# Replacements in a minibinder against a Knr4/Smi1-like protein

The binder covered a mixed surface on a Knr4/Smi1-like domain-containing protein from Pseudomonadota: exposed hydrophobic residues on a helix, a patch around a strand tryptophan and methionine, and polar loops. All structures and binding changes described here were computational predictions, not experimental observations.

Target sequence: MTIERVKSILSPPSRPTDVPKNDDWQEIEARMGTLLPSDYKEFVNKYGTGRIANFLWIFNPFSRNENLNLETQLDRQRDVFADLESFGEVLPYKLFPKDGGIFPFAMTDNGDVLFWRTCGNPDQWSLVVNDARSPEWQEFALPFGEFLFELLSGRLVCVVFPRSFPGESLKFDTL

Starting binder, 71 residues: MSREEELIRFLREEFERIKDYLSEELTEKERKKVKLMLKRRLWFFLLDPDLGERMEEVIDELIEEWKEERR

Modelled complex:
């Protein structure tokens, strides 16, 4: 799995922030108890911390901003969704680290959360999107890099997102 | 418009969308849910630490204003 197609439509920044050094992924994966998708790691290595198309934030375990950090958000979203369930909302997925549980990797300006479904090989994890303003979920049987390319190229529609997304100004803004 | 003024405007707008669905007594469970919903919907303001604390204060103020209006 690779992000070369994403790079063809979304230029990596010349000075990415919070990019890891050679051995940093091994430490993160050991701490989290799982390998992460190779295409996601490539994305973080090339882009660092930032916002896509003025709307979509991909979490980075090396981000100095705790609100954009993959590890911090894993704990935070677990608490959020446990609370939502306690308020009576139906959660149709188990939460990581339960087997096949969902693992948050991105969030929109509107508070929508994108999760991996951690089923089987990390390079083949599919994903689900939860709407911040309804109990709705949308599933995509695509790995991270393919999903991102299809979404940003306009070939895939996420009904949770605004119809104007990604718009005409496809860019990555570092934070 | 300052970033704080923008936060207050967005929080007020989001609160307007949900307040008609709140019970007149506003249970502790409902209060906790409202705060979670608003913080999630506008979470990107938390990227600025100064606004994060202000967000909590504004949400509490909006809830208290709503309660006073219904007396």
């Amino acid at each position: 799995m690779t992000i070369e197609r994403v790079k063809s439509i979304l230029s990596p920044p010349s000075r990415p922030t919070d990019v890891p050094k050679n051995d940093d992924w091994q430490e993160i994966e050991a701490r989290m108890g799982t390998l992460l998708p190779s295409d996601y790691k490539e994305f973080v290595n090339k882009y660092g911390t930032g916002r896509i198309a003025n709307f979509l934030w991909i979490f980075n375990p090396f981000s100095r901003n705790e609100n954009l950090n993959l590890e911090t958000q894993l704990d935070r979203q677990r608490d959020v969704f446990a609370d939502l369930e306690s308020f009576g909302e139906v959660l149709p997925y188990k939460l990581f680290p339960k087997d096949g549980g969902i693992f948050p990797f991105a969030m929109t300006d509107n508070g929508d959360v994108l999760f991996w479904r951690t089923c089987g090989n990390p390079d083949q994890w599919s994903l689900v999107v939860n709407d911040a303003r309804s109990p709705e979920w949308q599933e995509f049987a695509l790995p991270f890099g393919e999903f991102l390319f299809e979404l940003l190229s306009g070939r895939l529609v996420c009904v949770v997102f605004p119809r104007s997304f990604p718009g005409e100004s496809l860019k990555f803004d570092t934070l | 418009m300052s970033r704080e003024e923008e936060l207050i405007r967005f929080l007020r707008e989001e609160f307007e969308r949900i307040k008609d669905y709140l019970s007149e007594e506003l249970t502790e469970k409902e209060r906790k849910k409202v705060k979670l919903m608003l913080k999630r919907r506008l979470w990107f303001f938390l990227l600025d630490p100064d606004l994060g604390e202000r967000m909590e204060e504004v949400i509490d103020e909006l809830i208290e204003e709503w309660k006073e209006e219904r007396r």

The binder's second helix supplied nearly all the contacts, while E14 on its first helix formed a salt bridge with target R133. Each mutant was built on and compared with the current lead, initially the starting design.

## R40Y and L46I

R40Y with L46I scored far below the current lead. Binder R40 had hydrogen-bonded to target N130 and the G111 backbone, and the backbone of binder L46 to target N67. The mutant could not be placed reliably. Tyrosine probably could not reproduce arginine's bonds, though neither replacement was tested alone.

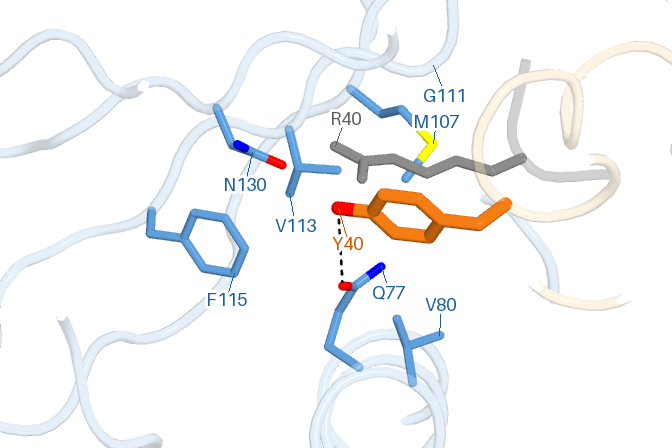
R40Y near target M107, G111 and N130, with the old side chain gray, the new one orange and target residues blue. These views use one predicted model apiece and draw its polar contacts as dashes; some don't hold up in repeat predictions, and the text doesn't count them.

## K32R, R41N, W43Y and F44L

With K32R, R41N, W43Y and F44L, computed binding went down sharply. Binder W43 had nestled against target W57, N67, L68 and M107 and hydrogen-bonded to the T108 backbone. The other replaced residues had touched target F87, R133 and D109. No dependable pose emerged, leaving the smaller ring at 43 only a suspect.

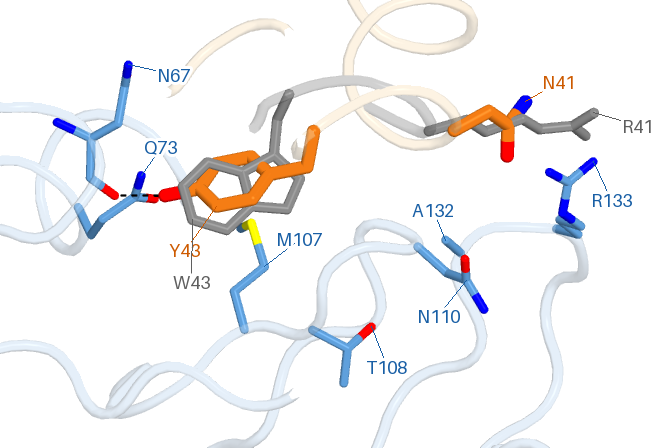
W43Y and R41N with target N67, M107, T108 and R133.

## R41F, W43Y, F44N and L46N

The mutant combining R41F, W43Y, F44N and L46N scored far below the lead. It removed the positive charge of binder R41 from beside target R133, but also gave up the tryptophan and made two hydrophobic positions polar. Its placement was too uncertain to show which mattered.

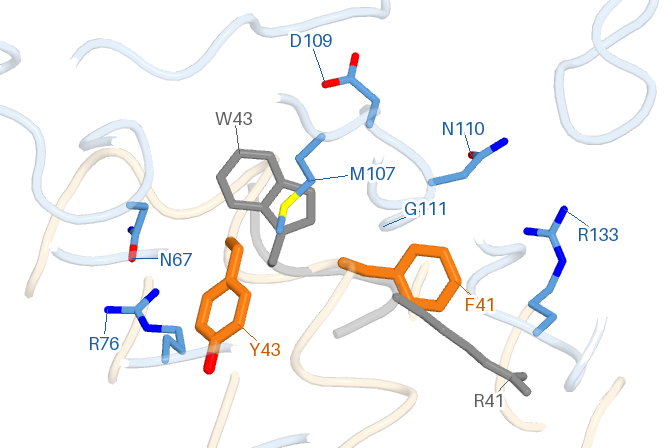
W43Y and R41F beside target N67, M107, D109 and R133.

## R40K and R41F

R40K and R41F sent computed binding steeply down. Binder K40 still bonded to target N130 but lost arginine's bonds to the G111 and N130 backbones, plausibly because lysine lacks the broad, flat guanidinium group. Binder F41 lay against target A132 and R133, and binder L36 lost contact with target D83.

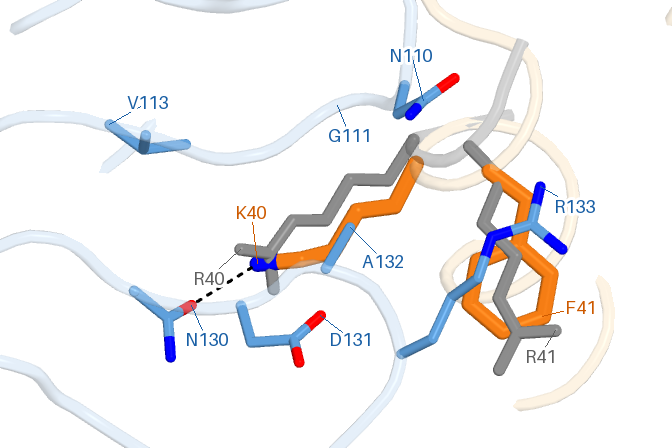
R40K and R41F with target G111, N130, A132 and R133.

## R40F and W43M

Together, R40F and W43M scored far below the lead. Both new side chains were hydrophobic, and neither could donate the hydrogen bonds that the originals had made to the target backbone. Without a trustworthy pose, this explanation remained an inference.

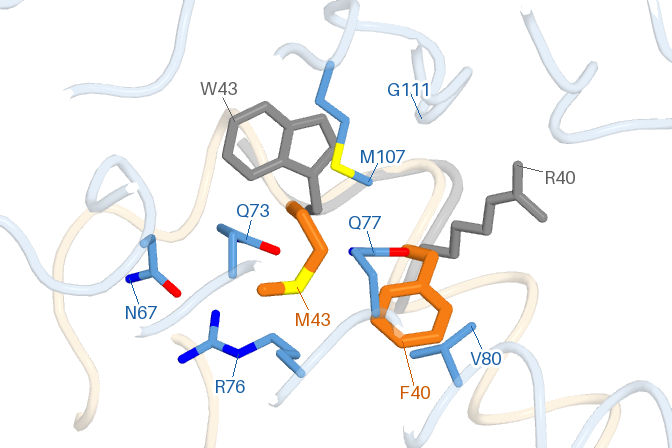
R40F and W43M laid onto the lead's pose, near target N67, M107 and G111.

## L36A and F44L

After L36A and F44L, computed binding went down heavily. Binder L36 had rested on target V80, D83 and L84, whereas alanine, presumably too short, held no lasting contact. Binder L44 kept the contact with target D109 and added W57, and the binder shifted position.

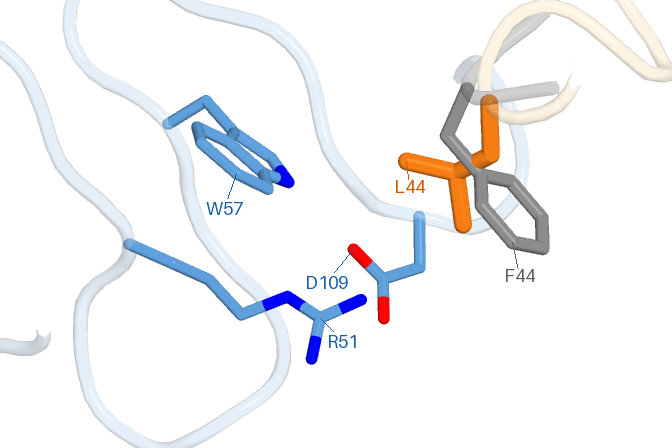
F44L beside target R51, W57 and D109.

## L36V and W43Y

Pairing L36V with W43Y gave a mutant that scored far below the lead. It shrank the side chains facing both the target's L84 helix and its W57 patch. No reliable arrangement was found, so contacts could not apportion the loss.

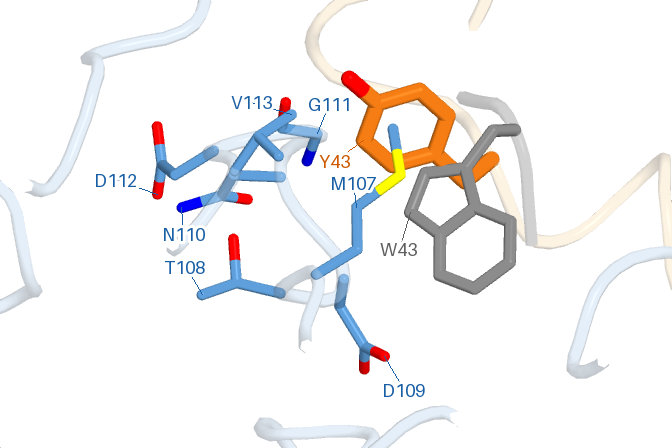
W43Y overlaid on the lead's pose, with target M107, T108 and D109.

## K29E and L36F

K29E and L36F brought computed binding down by a large margin. Binder E29 lost lysine's hydrogen bond to the target S86 backbone and only grazed F87. Binder F36 kept leucine's partners and added target F87, but binder R40 lost its bond to the target N130 backbone. The extra packing apparently did not compensate.

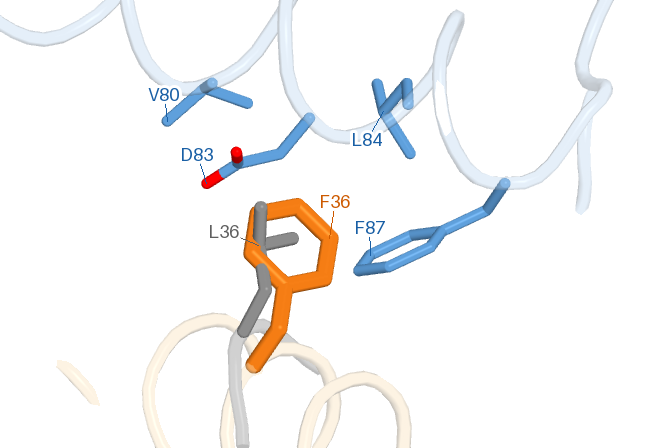
L36F against target V80, D83, L84 and F87.

## E14H, K32R, F44L and L47D

Carrying E14H, K32R, F44L and L47D, this mutant scored far below the lead. It removed the acidic partner of target R133 and put a charge where binder L47 had met target W57, N67 and L68. Either could have been costly, but the new pose was unresolved.

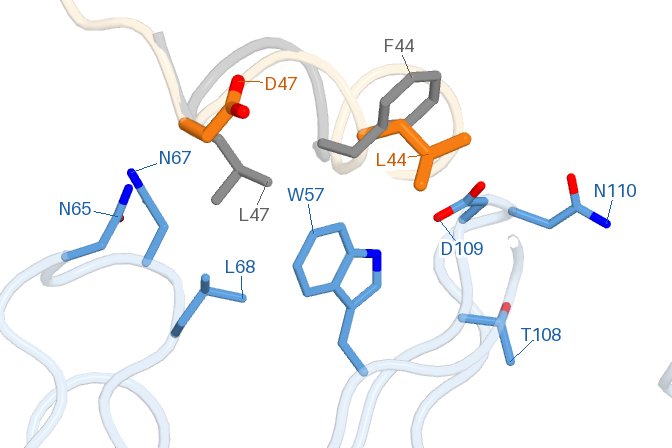
L47D and F44L laid onto the lead's pose, near target W57, L68 and D109.

## R40K and F44T

With R40K and F44T, computed binding went down. Binder T44 touched target D109 as phenylalanine had, while binder K40 kept only the contact with target A132. Binder L36 again parted from target D83. The missing arginine hydrogen bonds seemed the likeliest cause.

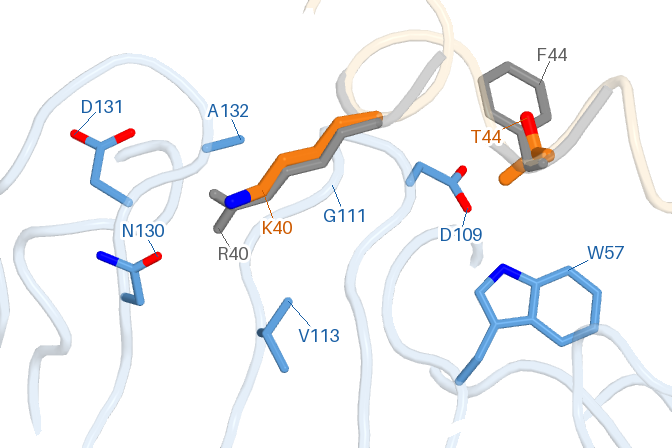
R40K and F44T with target D109, G111, N130 and A132.

## R40Q and L47F

R40Q plus L47F scored far below the lead. Glutamine offered less reach than arginine and no charge, and phenylalanine added bulk at a position that had faced target W57 and L68. Lacking a credible pose, neither idea could be checked.

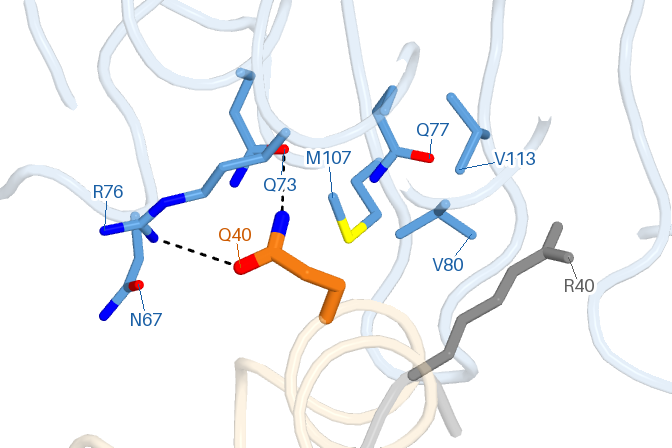
R40Q near target Q73, V80, M107 and V113.

## F10K and F44E

With F10K and F44E, computed binding went up, and this mutant became the current lead. Binder position 10, on the first helix, had no stable target contact before or after. Binder E44 lay against target D109, as F44 had, despite their shared negative charge. These contacts did not explain the gain or assign it to either replacement.

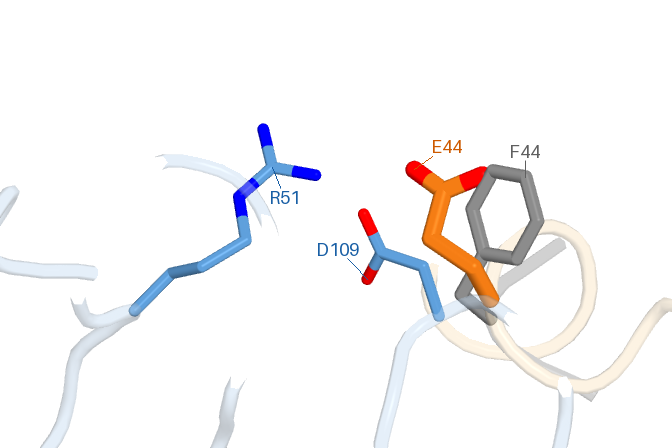
F44E beside target R51 and D109.

## Y21K, K33W, L36V and L46A

Added to that lead, Y21K, K33W, L36V and L46A scored above it and were all carried forward. Binder W33 took over lysine's contact with target F87, possibly giving that ring a better partner. Binder V36 kept target L84 and traded V80 and D83 for F87, while binder R40 gained target F81. Binder A46 preserved the backbone bond to target N67, and binder position 21 stayed off the interface. No replacement could be credited alone.

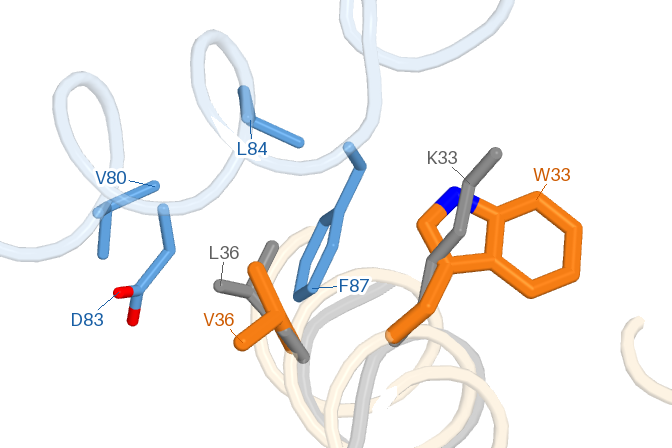
L36V and K33W against target V80, D83, L84 and F87.

## E14P, W33F, M37Y and A46G

E14P, W33F, M37Y and A46G drove computed binding far down from the new lead. Target R133 lost its salt bridge with binder E14 and its bond to the binder R41 backbone. Binder F33 touched target L84 and F87, but binder Y37 lost methionine's faint contacts and G46 merely brushed target N67. Proline and glycine may also have destabilized the helices.

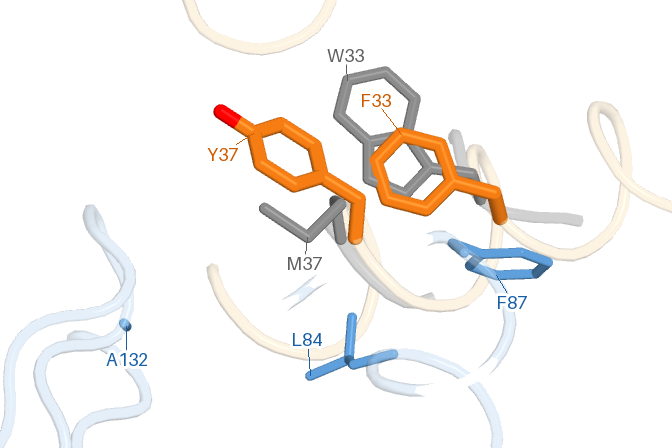
W33F and M37Y with target L84, F87 and A132.

## K29R and L47S

The K29R and L47S mutant scored far below the lead. Binder R29 added contacts with target S86. Binder S47 kept its backbone bond to target N65 but lost leucine's packing against W57, N67 and L68, the probable cost. Nearby, binder W43 lost its bond to target T108, although binder E44 gained a backbone bond with target D109.

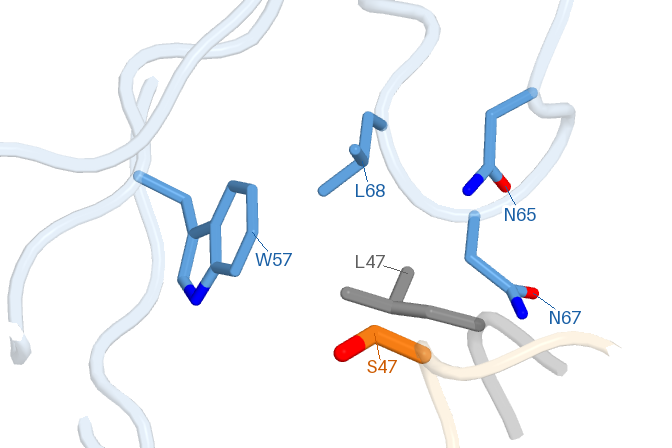
L47S beside target W57, N65, N67 and L68.

## W33Y, V36L, R41L and W43F

On introducing W33Y, V36L, R41L and W43F, computed binding went down greatly. Binder F43 retained most of tryptophan's packing but, having no ring NH, lost the bond to target T108. Binder L41 lost arginine's bond to the target A132 backbone. Binder Y33 spread over target D83, L84 and F87, while binder L36 met only target V80 and binder K29 let go of target S86 and F87. New salt bridges to target D79 and E89 evidently did not offset this.

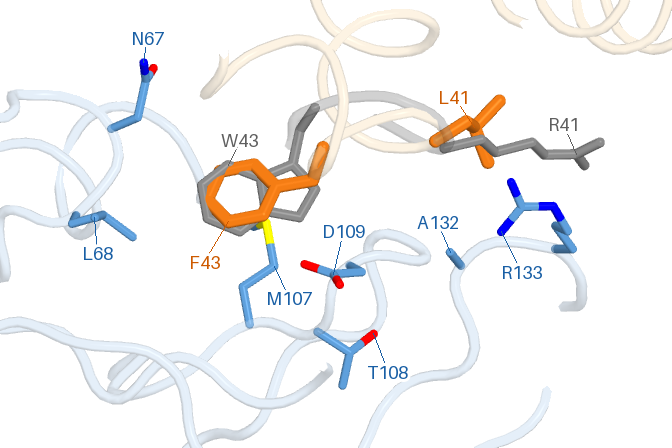
W43F and R41L with target M107, T108, A132 and R133.

## W43R and L47I

W43R and L47I together scored far below the lead. Binder R43 left target W57, N67 and L68 for G111 and V113, while binder I47 stayed on target W57 and L68. The binder shifted, losing its E14 salt bridge and its R40 bond to target G111, which suggested that tryptophan had helped hold the helix in place.

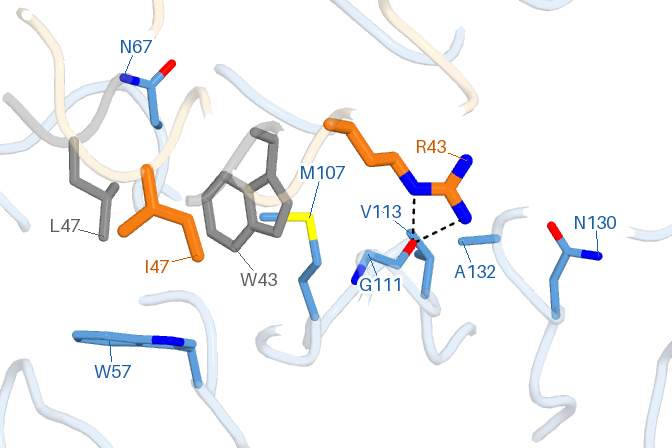
W43R and L47I near target W57, M107, G111 and V113.

## The final design and what the target favored

The best design carried F10K, Y21K, K33W, L36V, F44E and L46A. It scored above the start and had a confidently predicted interface.

Final sequence: MSREEELIRKLREEFERIKDKLSEELTEKERKWVKVMLKRRLWEFALDPDLGERMEEVIDELIEEWKEERR

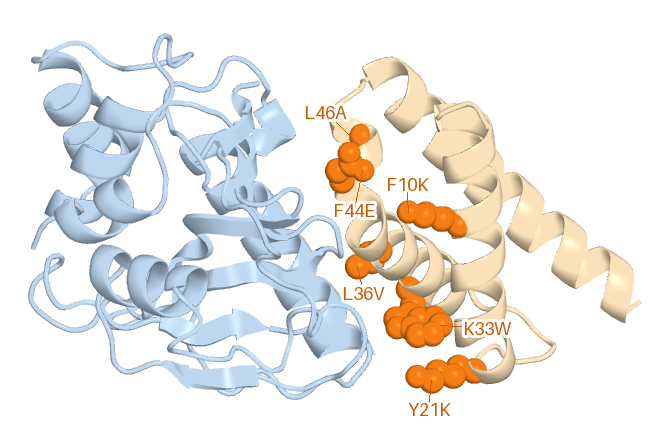
The whole final complex, with the target pale blue, the binder pale orange and side chains that differ from the start as orange spheres.

The predictions favored a helix anchored by three binder residues: arginine at 40 to bond with the target G111 and N130 backbones, tryptophan at 43 to cover the target W57 patch and bond with T108, and leucine at 47 against target W57 and L68. Every mutant that replaced one of them scored below its lead, though always alongside other replacements.

Around target L84 and F87, the favored binder combination was a large aromatic at 33 and a compact valine at 36, with K29 bonding to target S86. Binder position 46 bonded through its backbone and accepted alanine. Position 44 did not need a ring: in the final model, binder E44 formed a salt bridge with target R51, as binder E14 did with target R133 and binder K32 with target D83.

The predictions disfavored combinations that removed the anchors' hydrogen bonds, made binder position 47 polar, cut 36 to alanine, or put proline and glycine in the helices.